Researcher: What stands out on this target, prefoldin subunit alpha from a Micrarchaeota archaeon, is a run of three glycines just after a strand. With no side chains there, what can a binder hold on to?

Modeller: Mostly exposed backbone, which polar side chains can hydrogen-bond. Around it lie oily residues and a helix rich in charge, so one face asks for several kinds of chemistry. Here are the two chains.

Target: MKQEEILAHARMYSQQKQAVEKEVEKLSVSLMELRNSVKTVEELEENAGLVPIGGGAFVHADLHKEKVVIPIGSGYAKEYTPKDADKEISKRIELTENALKKMRGELGKIDEQMARLEKEYRALKKE

Starting binder: PTLEELVEKISSEDVKLFVRNVYQIFQAEEDKKKRKGLRASLMMHLTSQGVSPLLISEIVAKFQ

Folding the sequences together gives this model.
């Protein structure tokens, strides 16, 4: 492989790696949001809510925890019981975790290809 | 990190004040249900204010 081809492939993998890393960051943020959401649903207590009113002040509130509204796409949302909401959010967590695992696997493969190009470049320079 | 170090990462002074005030109430509260409600209210408000999910998780972990 010519030096110019090795360098072009290295640039391509570097750009691909950056794109995958951006997606990993996005999925990681989403995962943390989902984990916080399920924890909030699990910790809701009637007669124990606080609602901020600005300036560091808040009022006590009764939270009605019978229904949780979750977006389901295209501007629509569905009402769930707390139990079904927990189940739905937990499913989304699992799907996000699986997607992250796949993306991190892709990063590993990209790193392997870049390492091969580095070895090939060094071998070319010896000659 | 300490709770105050985490609170200083929040951009809004009003939100910092809210976290500090809720922490004072939480430390004095002995009822487990009310402690859970305080954590839930904390998470809900920080989420609504656009605080990063990682920072929310770190702050909430101090409310034991």
């Amino acid at each position: 492989m010519k030096q110019e081809e090795i360098l072009a492939h290295a640039r391509m993998y570097s750009q691909q790696k950056q794109a995958v890393e951006k997606e990993v960051e996005k999925l990681s943020v989403s995962l943390m949001e989902l984990r916080n959401s399920v924890k909030t649903v699990e910790e809701l207590e009637e007669n124990a809510g606080l609602v901020p009113i600005g300036g560091g002040a808040f009022v006590h509130a009764d939270l009605h925890k019978e229904k949780v509204v979750i977006p389901i796409g295209s501007g629509y949302a569905k009402e769930y019981t707390p139990k079904d909401a927990d189940k739905e959010i937990s499913k989304r967590i699992e799907l996000t975790e699986n997607a992250l695992k796949k993306m991190r696997g892709e990063l590993g493969k990209i790193d392997e290809q870049m390492a091969r190009l580095e070895k090939e470049y060094r071998a070319l320079k010896k000659e | 990190p300490t709770l105050e170090e985490l609170v200083e990462k929040i951009s809004s002074e009003d939100v910092k004040l809210f976290v500090r005030n809720v922490y004072q109430i939480f430390q004095a509260e002995e009822d487990k249900k009310k402690r859970k409600g305080l954590r839930a209210s904390l998470m809900m408000h920080l989420t609504s204010q656009g605080v990063s999910p990682l920072l929310i998780s770190e702050i909430v972990a101090k409310f034991q």

Researcher: So the glycines are G54, G55 and G56, with P52 and F58 either side, and the charged helix includes E33, R35, K39 and E43. How far can we trust what follows?

Modeller: As computation only. The structures are modelled, and each change in binding reflects how a structure prediction model scores that variant's interface, not a measurement. The 64-residue starting binder is the first current lead, and the model can't place it reliably on the target, so its own contacts can't be read.

Researcher: The first trial makes two substitutions in the binder's second helix, D14E and L17S. One keeps the acid but lengthens it; the other swaps an oily side chain for a small polar one. What happens?

Modeller: Predicted affinity is essentially unchanged, so the current lead stays. Neither the old nor the new residues have a dependable position against the target, so the contacts can't say whether either substitution matters.

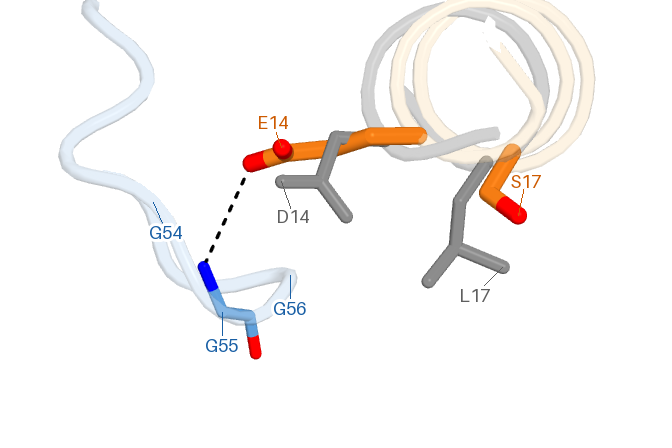
Close-up of D14E and L17S on the binder near target residues G54, G55 and G56, with old side chains gray, new ones orange and the target's residues blue. Dashes in these pictures mark polar contacts in a single prediction; the discussion ignores those that don't recur across predictions.

Researcher: Next, R39L in the third helix with I56P in the fourth. The first removes a positive charge, and the second puts a proline into a helix.

Modeller: The pair is predicted to weaken binding, and it is dropped. The complex is still not placed with confidence, so there are no contacts to compare. Proline often disrupts helices, which may contribute, but the trial can't separate the two substitutions.

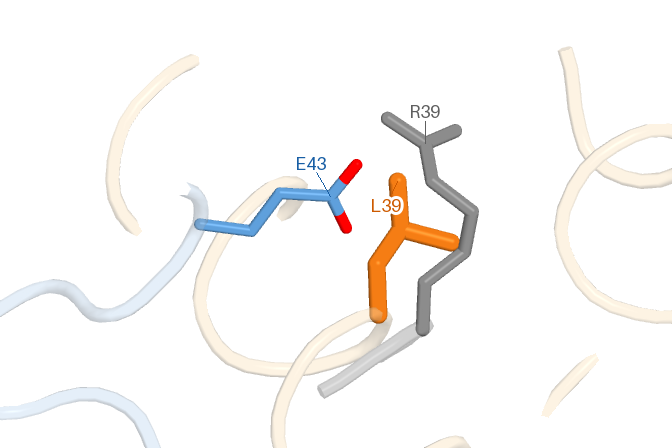
Close-up of R39L on the binder, with target residue E43.

Researcher: The same arginine changes again in the next trial, R39Y, this time alongside D14S. Does an aromatic do better there?

Modeller: This version is also expected to reduce affinity, so the starting binder remains the current lead. Both trials that remove the R39 charge come out lower, but each has a partner substitution and neither has a reliable pose. That is a hint about R39, no more.

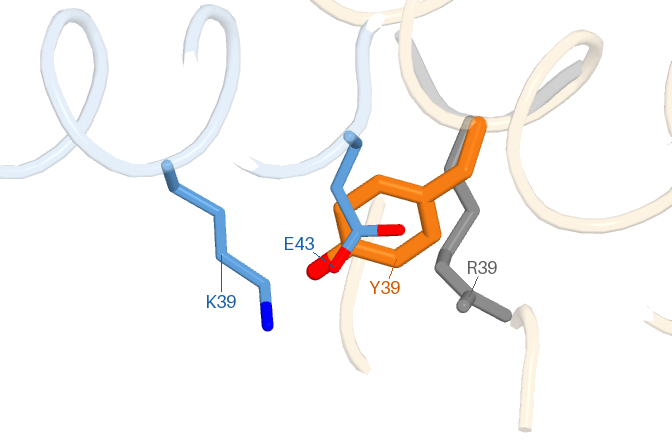
Close-up of R39Y on the binder, with target residues K39 and E43.

Researcher: Now a single substitution, S57W, in the fourth helix. A small polar residue becomes a large aromatic one.

Modeller: It is predicted to bind about as well as the current lead, so it isn't kept. W57 does come to rest against the target's M32 and R35, where S57 had no dependable contact. A plausible reading is that one new contact can't make up for a binder that is poorly placed overall.

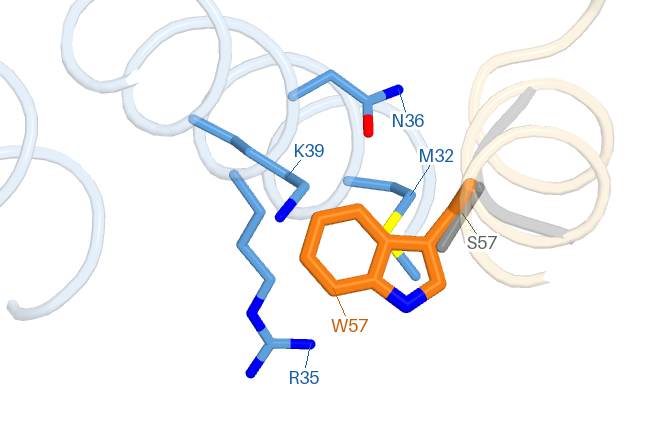
Close-up of S57W on the binder, with target residues M32, R35, N36 and K39.

Researcher: Then L38H and M43R, both in the third helix. Two oily residues give way to polar ones, one of them positively charged.

Modeller: Together they are predicted to strengthen binding, and both are carried forward. H38 now lies against the target's L50. R43 sits along K39 and forms a salt bridge with E43. Opposite charges attract, so R43 probably helps, though this trial can't divide the credit.

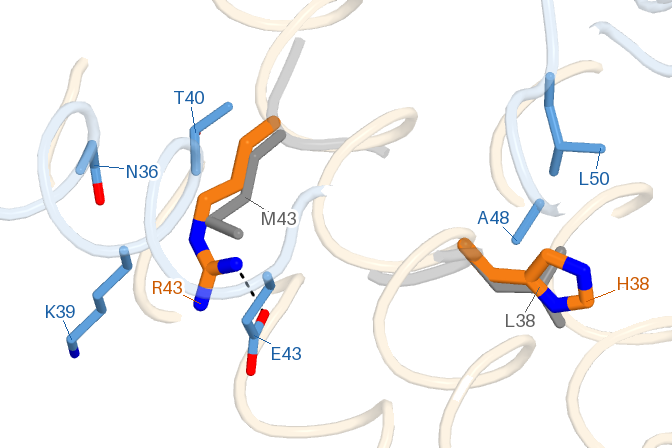
Close-up of M43R and L38H on the binder, with target residues N36, K39, T40, E43, A48 and L50.

Researcher: With that as the current lead, the next trial pairs K36A with A40I. K36 contacts E43 and has a salt bridge with E45, while A40 touches E43 and L44.

Modeller: Predicted affinity is lower, and the pair is rejected. A36 keeps only marginal contact, with E43 and N47, and its salt bridge is gone. I40 reaches further, to T40, E43, L44 and L63. The extra oily contact evidently doesn't offset the losses, which include binder hydrogen bonds from D14 and N21 to the backbone of G55 and G56.

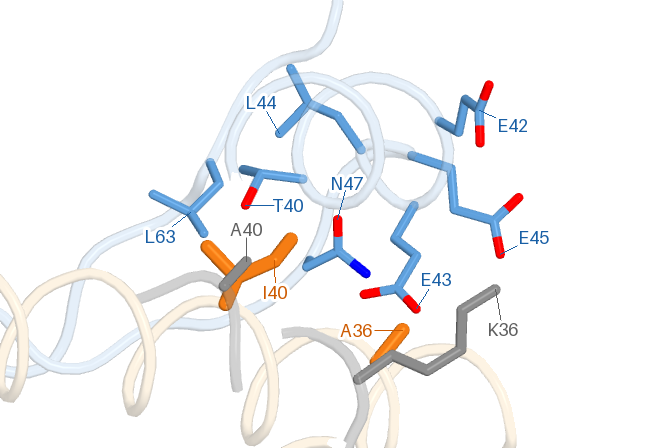
Close-up of A40I and K36A on the binder, with target residues T40, E42, E43, L44, E45, N47 and L63.

Researcher: A40I returns in the next trial, now with F18W. F18 is in the second helix, against P52 and F58.

Modeller: This pair is predicted to diminish binding severely, and the model no longer places the binder with confidence. A40I was also in the previous, milder loss, so suspicion falls on F18W. Tryptophan is bulkier than phenylalanine and may not fit beside P52 and F58, but no trial tests it alone.

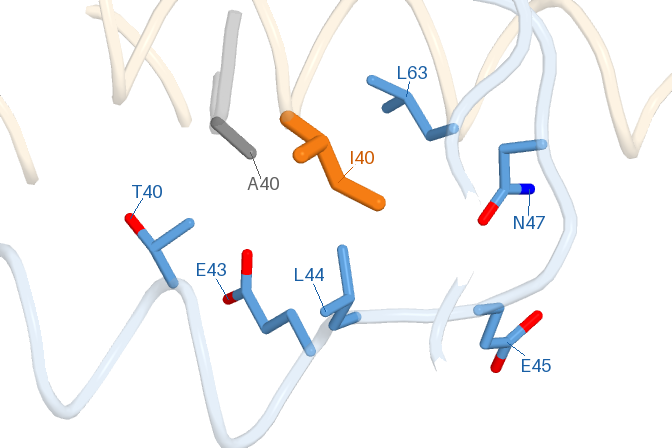
Close-up of A40I on the binder, with target residues T40, E43, L44, E45, N47 and L63.

Researcher: What about K36Y with M44F? That gives up the lysine's charge and puts a ring where M44 meets T40 and L44.

Modeller: No real change in predicted affinity, so the current lead stands. Y36 loses the salt bridge with E45 but still lies against E43, and F44 keeps T40 while letting go of L44. The E45 salt bridge therefore looks dispensable, perhaps because a large side chain at 36 can still cover E43.

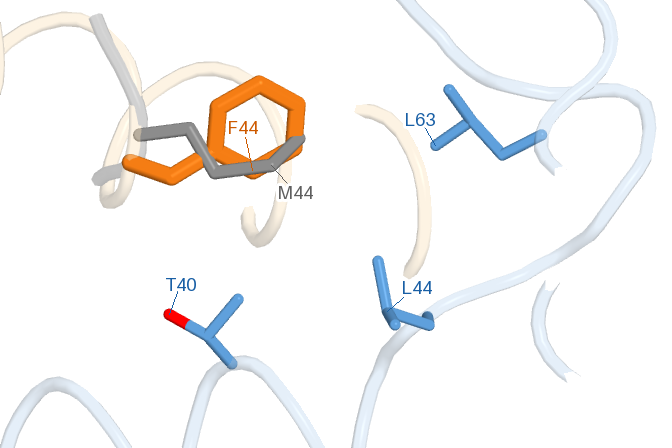
Close-up of M44F on the binder, with target residues T40, L44 and L63.

Researcher: Next come H45V in the third helix, where H45 sits on P52, and S57N in the fourth, where S57 only grazes N36.

Modeller: The variant is predicted to bind about equally well, and neither substitution is kept. V45 still covers P52, and N57 touches N36 as lightly as the serine did. Since the contacts at both positions hardly change, a level result is reasonable.

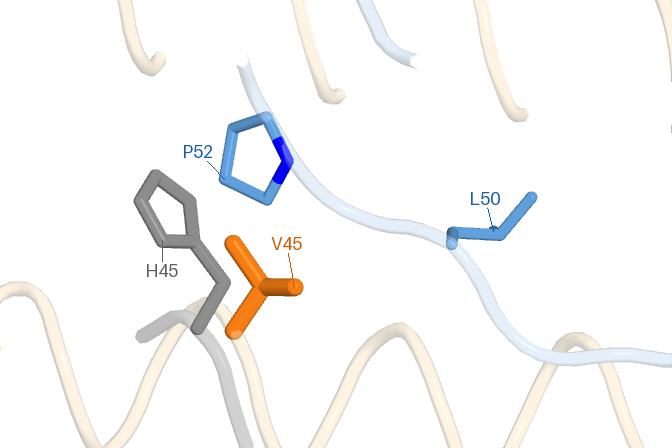
Close-up of H45V on the binder, with target residues L50 and P52.

Researcher: S57W made no difference on the starting binder. What does it do on the current lead, which carries H38 and R43?

Modeller: This time it is predicted to boost binding, and W57 is carried forward. The slight touch on N36 becomes broad contact with M32, R35 and K39. Nearby, the binder's I56 now meets N36 and P53 meets V29. The likely lesson is that a large aromatic pays off here once the rest of the binder is well placed.

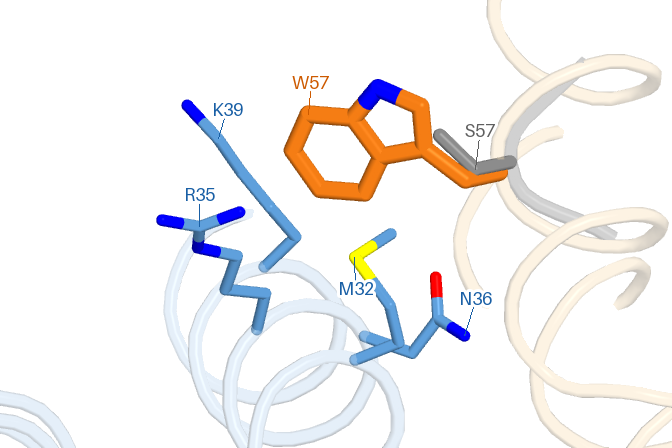
Close-up of S57W on the binder in the newer design, with target residues M32, R35, N36 and K39.

Researcher: The following trial adds A40V and L54W. A40 touches E43 and L44, and L54, in the fourth helix, has only a faint contact with M32.

Modeller: The pair is expected to enhance affinity, and both join the current lead. V40 adds T40 to the contacts alanine had, and W54 covers S28, V29 and M32. More nonpolar surface against the target is a fair explanation, but the credit stays shared.

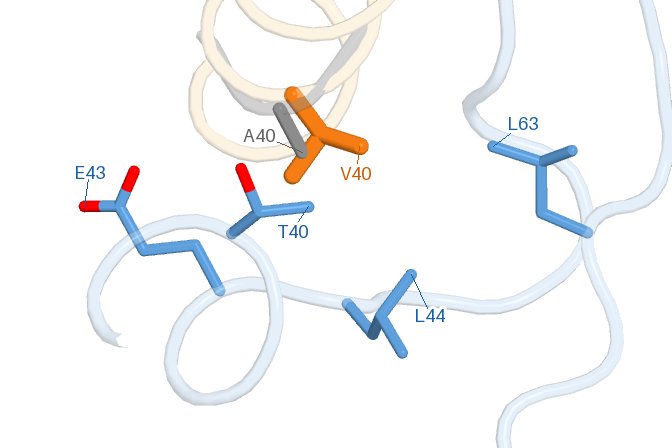
Close-up of A40V on the binder, with target residues T40, E43, L44 and L63.

Researcher: Now T47K, alone, near the end of the third helix. T47 has no steady contact with the target, so does it matter?

Modeller: Very much: it is predicted to weaken binding drastically, and confidence in the binder's placement is lost. The current lead is kept. No lost target contact explains this. Perhaps a long, charged side chain is simply poorly tolerated at 47.

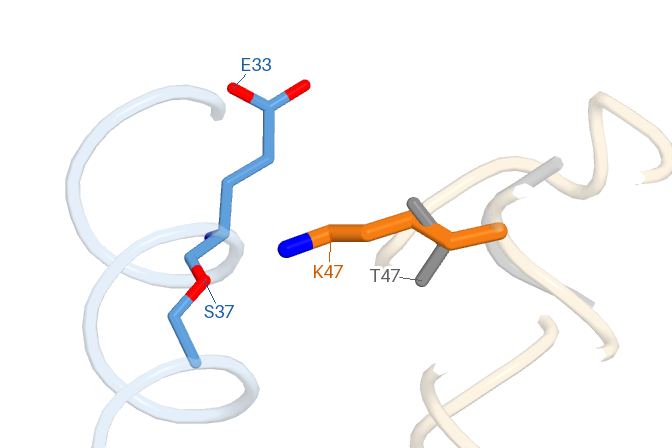
Close-up of T47K, with the variant laid onto the earlier design's pose, beside target residues E33 and S37.

Researcher: The same T47K then appears with H38K, which replaces the histidine resting on L50.

Modeller: Predicted affinity again falls steeply, with no dependable placement, and the pair is rejected. T47K does this much damage by itself, so the trial reveals little about lysine at 38.

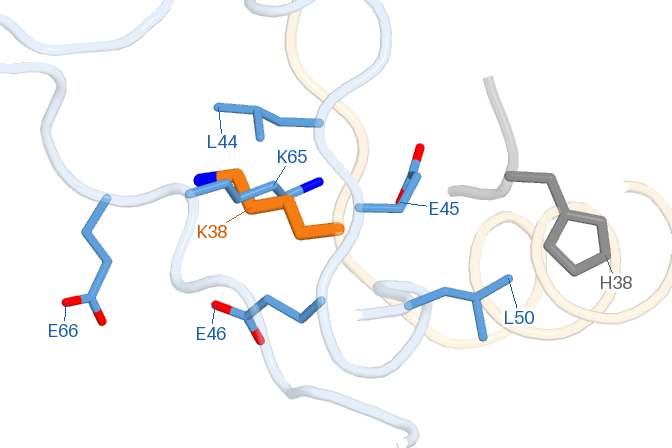
Close-up of H38K, with the variant laid onto the earlier design's pose, beside target residues L44, E45, E46, L50, K65 and E66.

Researcher: Then H38K with A61S should be more telling. A61 is in the fourth helix and has no steady target contact.

Modeller: This variant, too, is predicted to bind far more weakly, with the pose lost, so H38 and A61 stay. Swapping alanine for serine is a small change, which makes H38K the likelier cause. A flexible charged chain may suit oily L50 poorly, but A61S is never tested alone.

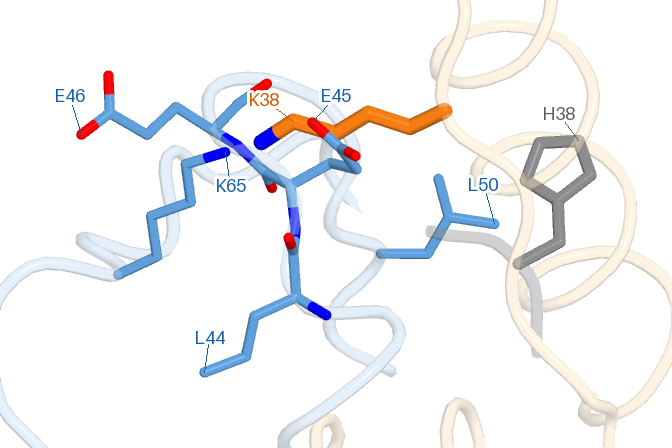
Close-up of H38K, with the variant laid onto the earlier design's pose, beside target residues L44, E45, E46, L50 and K65.

Researcher: Next, N21E and W54R. N21 hydrogen-bonds the backbone of G56, and W54 is the tryptophan over S28, V29 and M32.

Modeller: Binding is predicted to hold level, so the current lead is unchanged. E21 gives up that hydrogen bond and lies against F58 instead, while R54 makes only slight contact with S28 and M32. Neither original contact seems indispensable, unless one substitution is masking the other.

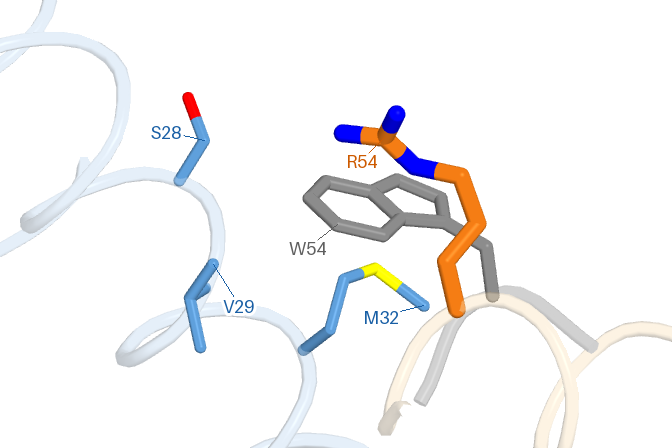
Close-up of W54R on the binder, with target residues S28, V29 and M32.

Researcher: The next trial combines V40A, a return to the earlier alanine, with P53K. P53 touches M32 and E33, and its backbone hydrogen-bonds N36.

Modeller: Together they are predicted to diminish binding greatly, and neither is kept. A40 loses T40 but keeps E43 and L44. K53 retains all of P53's contacts and even gains a salt bridge with E33. The contacts don't account for so large a drop, and the trial can't assign it to either substitution.

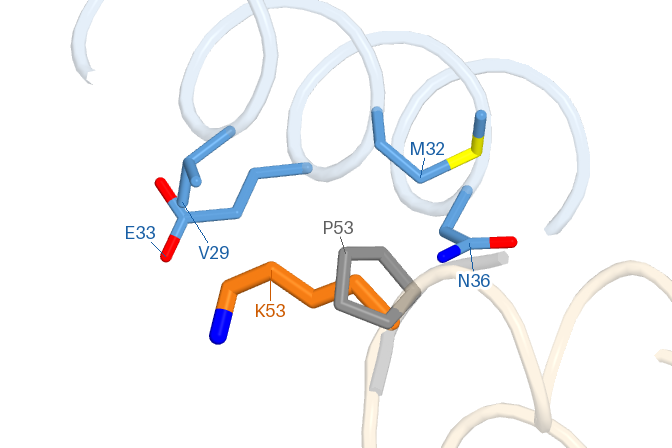
Close-up of P53K on the binder, with target residues V29, M32, E33 and N36.

Researcher: Now I25L in the second helix, a swap between two oily side chains of similar size, against F58.

Modeller: It makes no meaningful difference to predicted affinity, and I25 stays. L25 rests on F58 just as isoleucine did, so similar chemistry appears to do the same job.

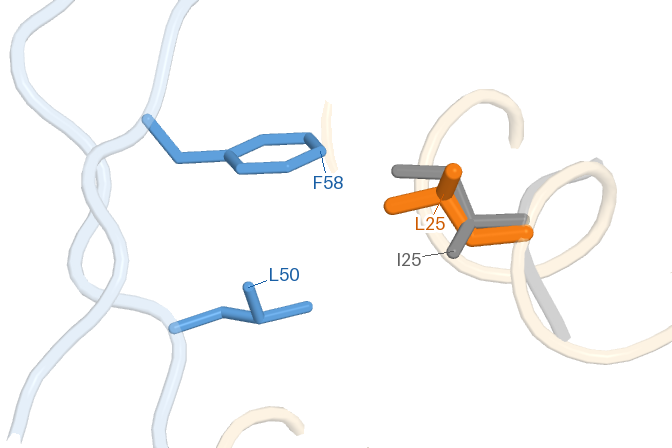
Close-up of I25L on the binder, with target residues L50 and F58.

Researcher: I25L comes back with R43A, which cuts away the arginine that contacts N36, K39 and T40 and pairs with E43.

Modeller: The result is predicted to bind far more weakly, so R43 is retained. I25L alone was neutral, so the loss points to R43A. Alanine has no charge to offer E43 and manages only a slight touch on T40.

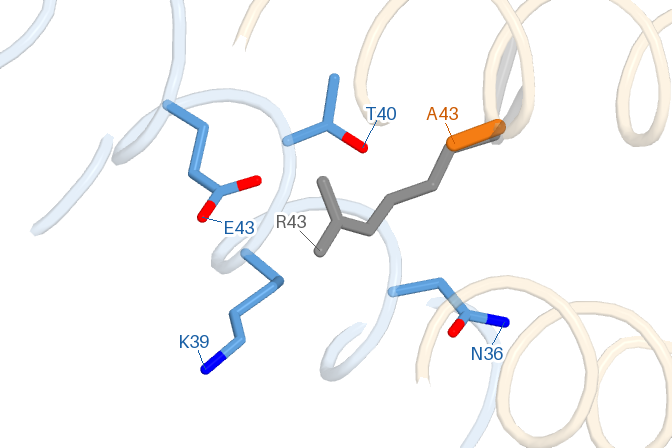
Close-up of R43A on the binder, with target residues N36, K39, T40 and E43.

Researcher: And K36R, which keeps the positive charge near E43 and E45?

Modeller: Predicted affinity stays where it was, so the substitution isn't adopted. R36 keeps the contacts with E43 and E45 and the salt bridge with E45. One positive side chain seems to stand in for the other.

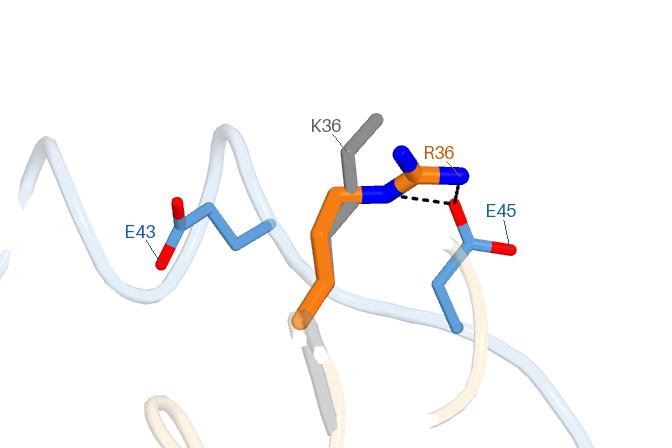
Close-up of K36R on the binder, with target residues E43 and E45.

Researcher: Which design comes out best overall?

Modeller: The one carrying L38H, M43R, S57W, A40V and L54W. It is predicted to bind far more tightly than the starting binder, and its modelled interface is confident.

Final design: PTLEELVEKISSEDVKLFVRNVYQIFQAEEDKKKRKGHRVSLRMHLTSQGVSPWLIWEIVAKFQ

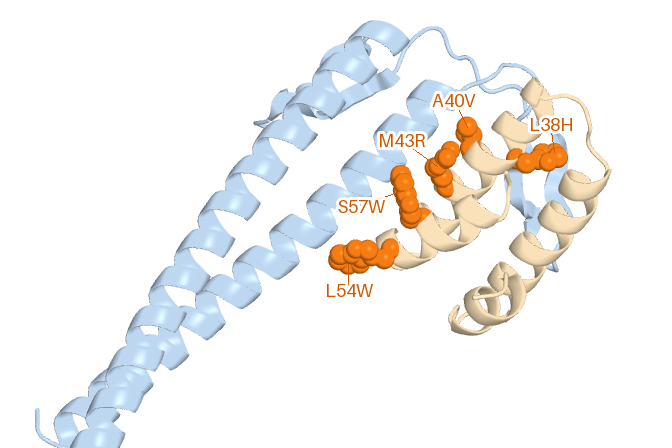
The whole final complex, with the target pale blue, the binder pale orange and the side chains that differ from the start shown as orange spheres.

Researcher: So what does this target want from a binder?

Modeller: The predictions favor a positive charge facing E43, and arginine at 43 has the clearest support. K36 and R39 also pair with acids there, but 36 accepts arginine or tyrosine; alanine there appeared only in a losing pair. R39 is best left alone, on weaker evidence.

Beside M32, R35 and K39, they favor a large aromatic at 57, provided the binder is already well placed. Valine at 40 and tryptophan at 54 arrived together in a gain, so their shares are unknown, and W54 may be replaceable.

Around L50, P52 and F58, keep H38 and F18, since the trials replacing them collapsed, though always with a partner substitution. Position 25 takes isoleucine or leucine, and 45 appears to take histidine or valine. Near the glycines, D14 and N21 can hydrogen-bond exposed backbone, a useful contact that doesn't look essential at 21.

Researcher: And what should be avoided?

Modeller: Above all, the predictions disfavor lysine at 47, even though T47 has no steady contact with the target, and losing the arginine at 43. Be wary of lysine at 38, tryptophan at 18, and P53K combined with V40A. That last pair is a useful caution: a new salt bridge in the model doesn't guarantee a better predicted binder.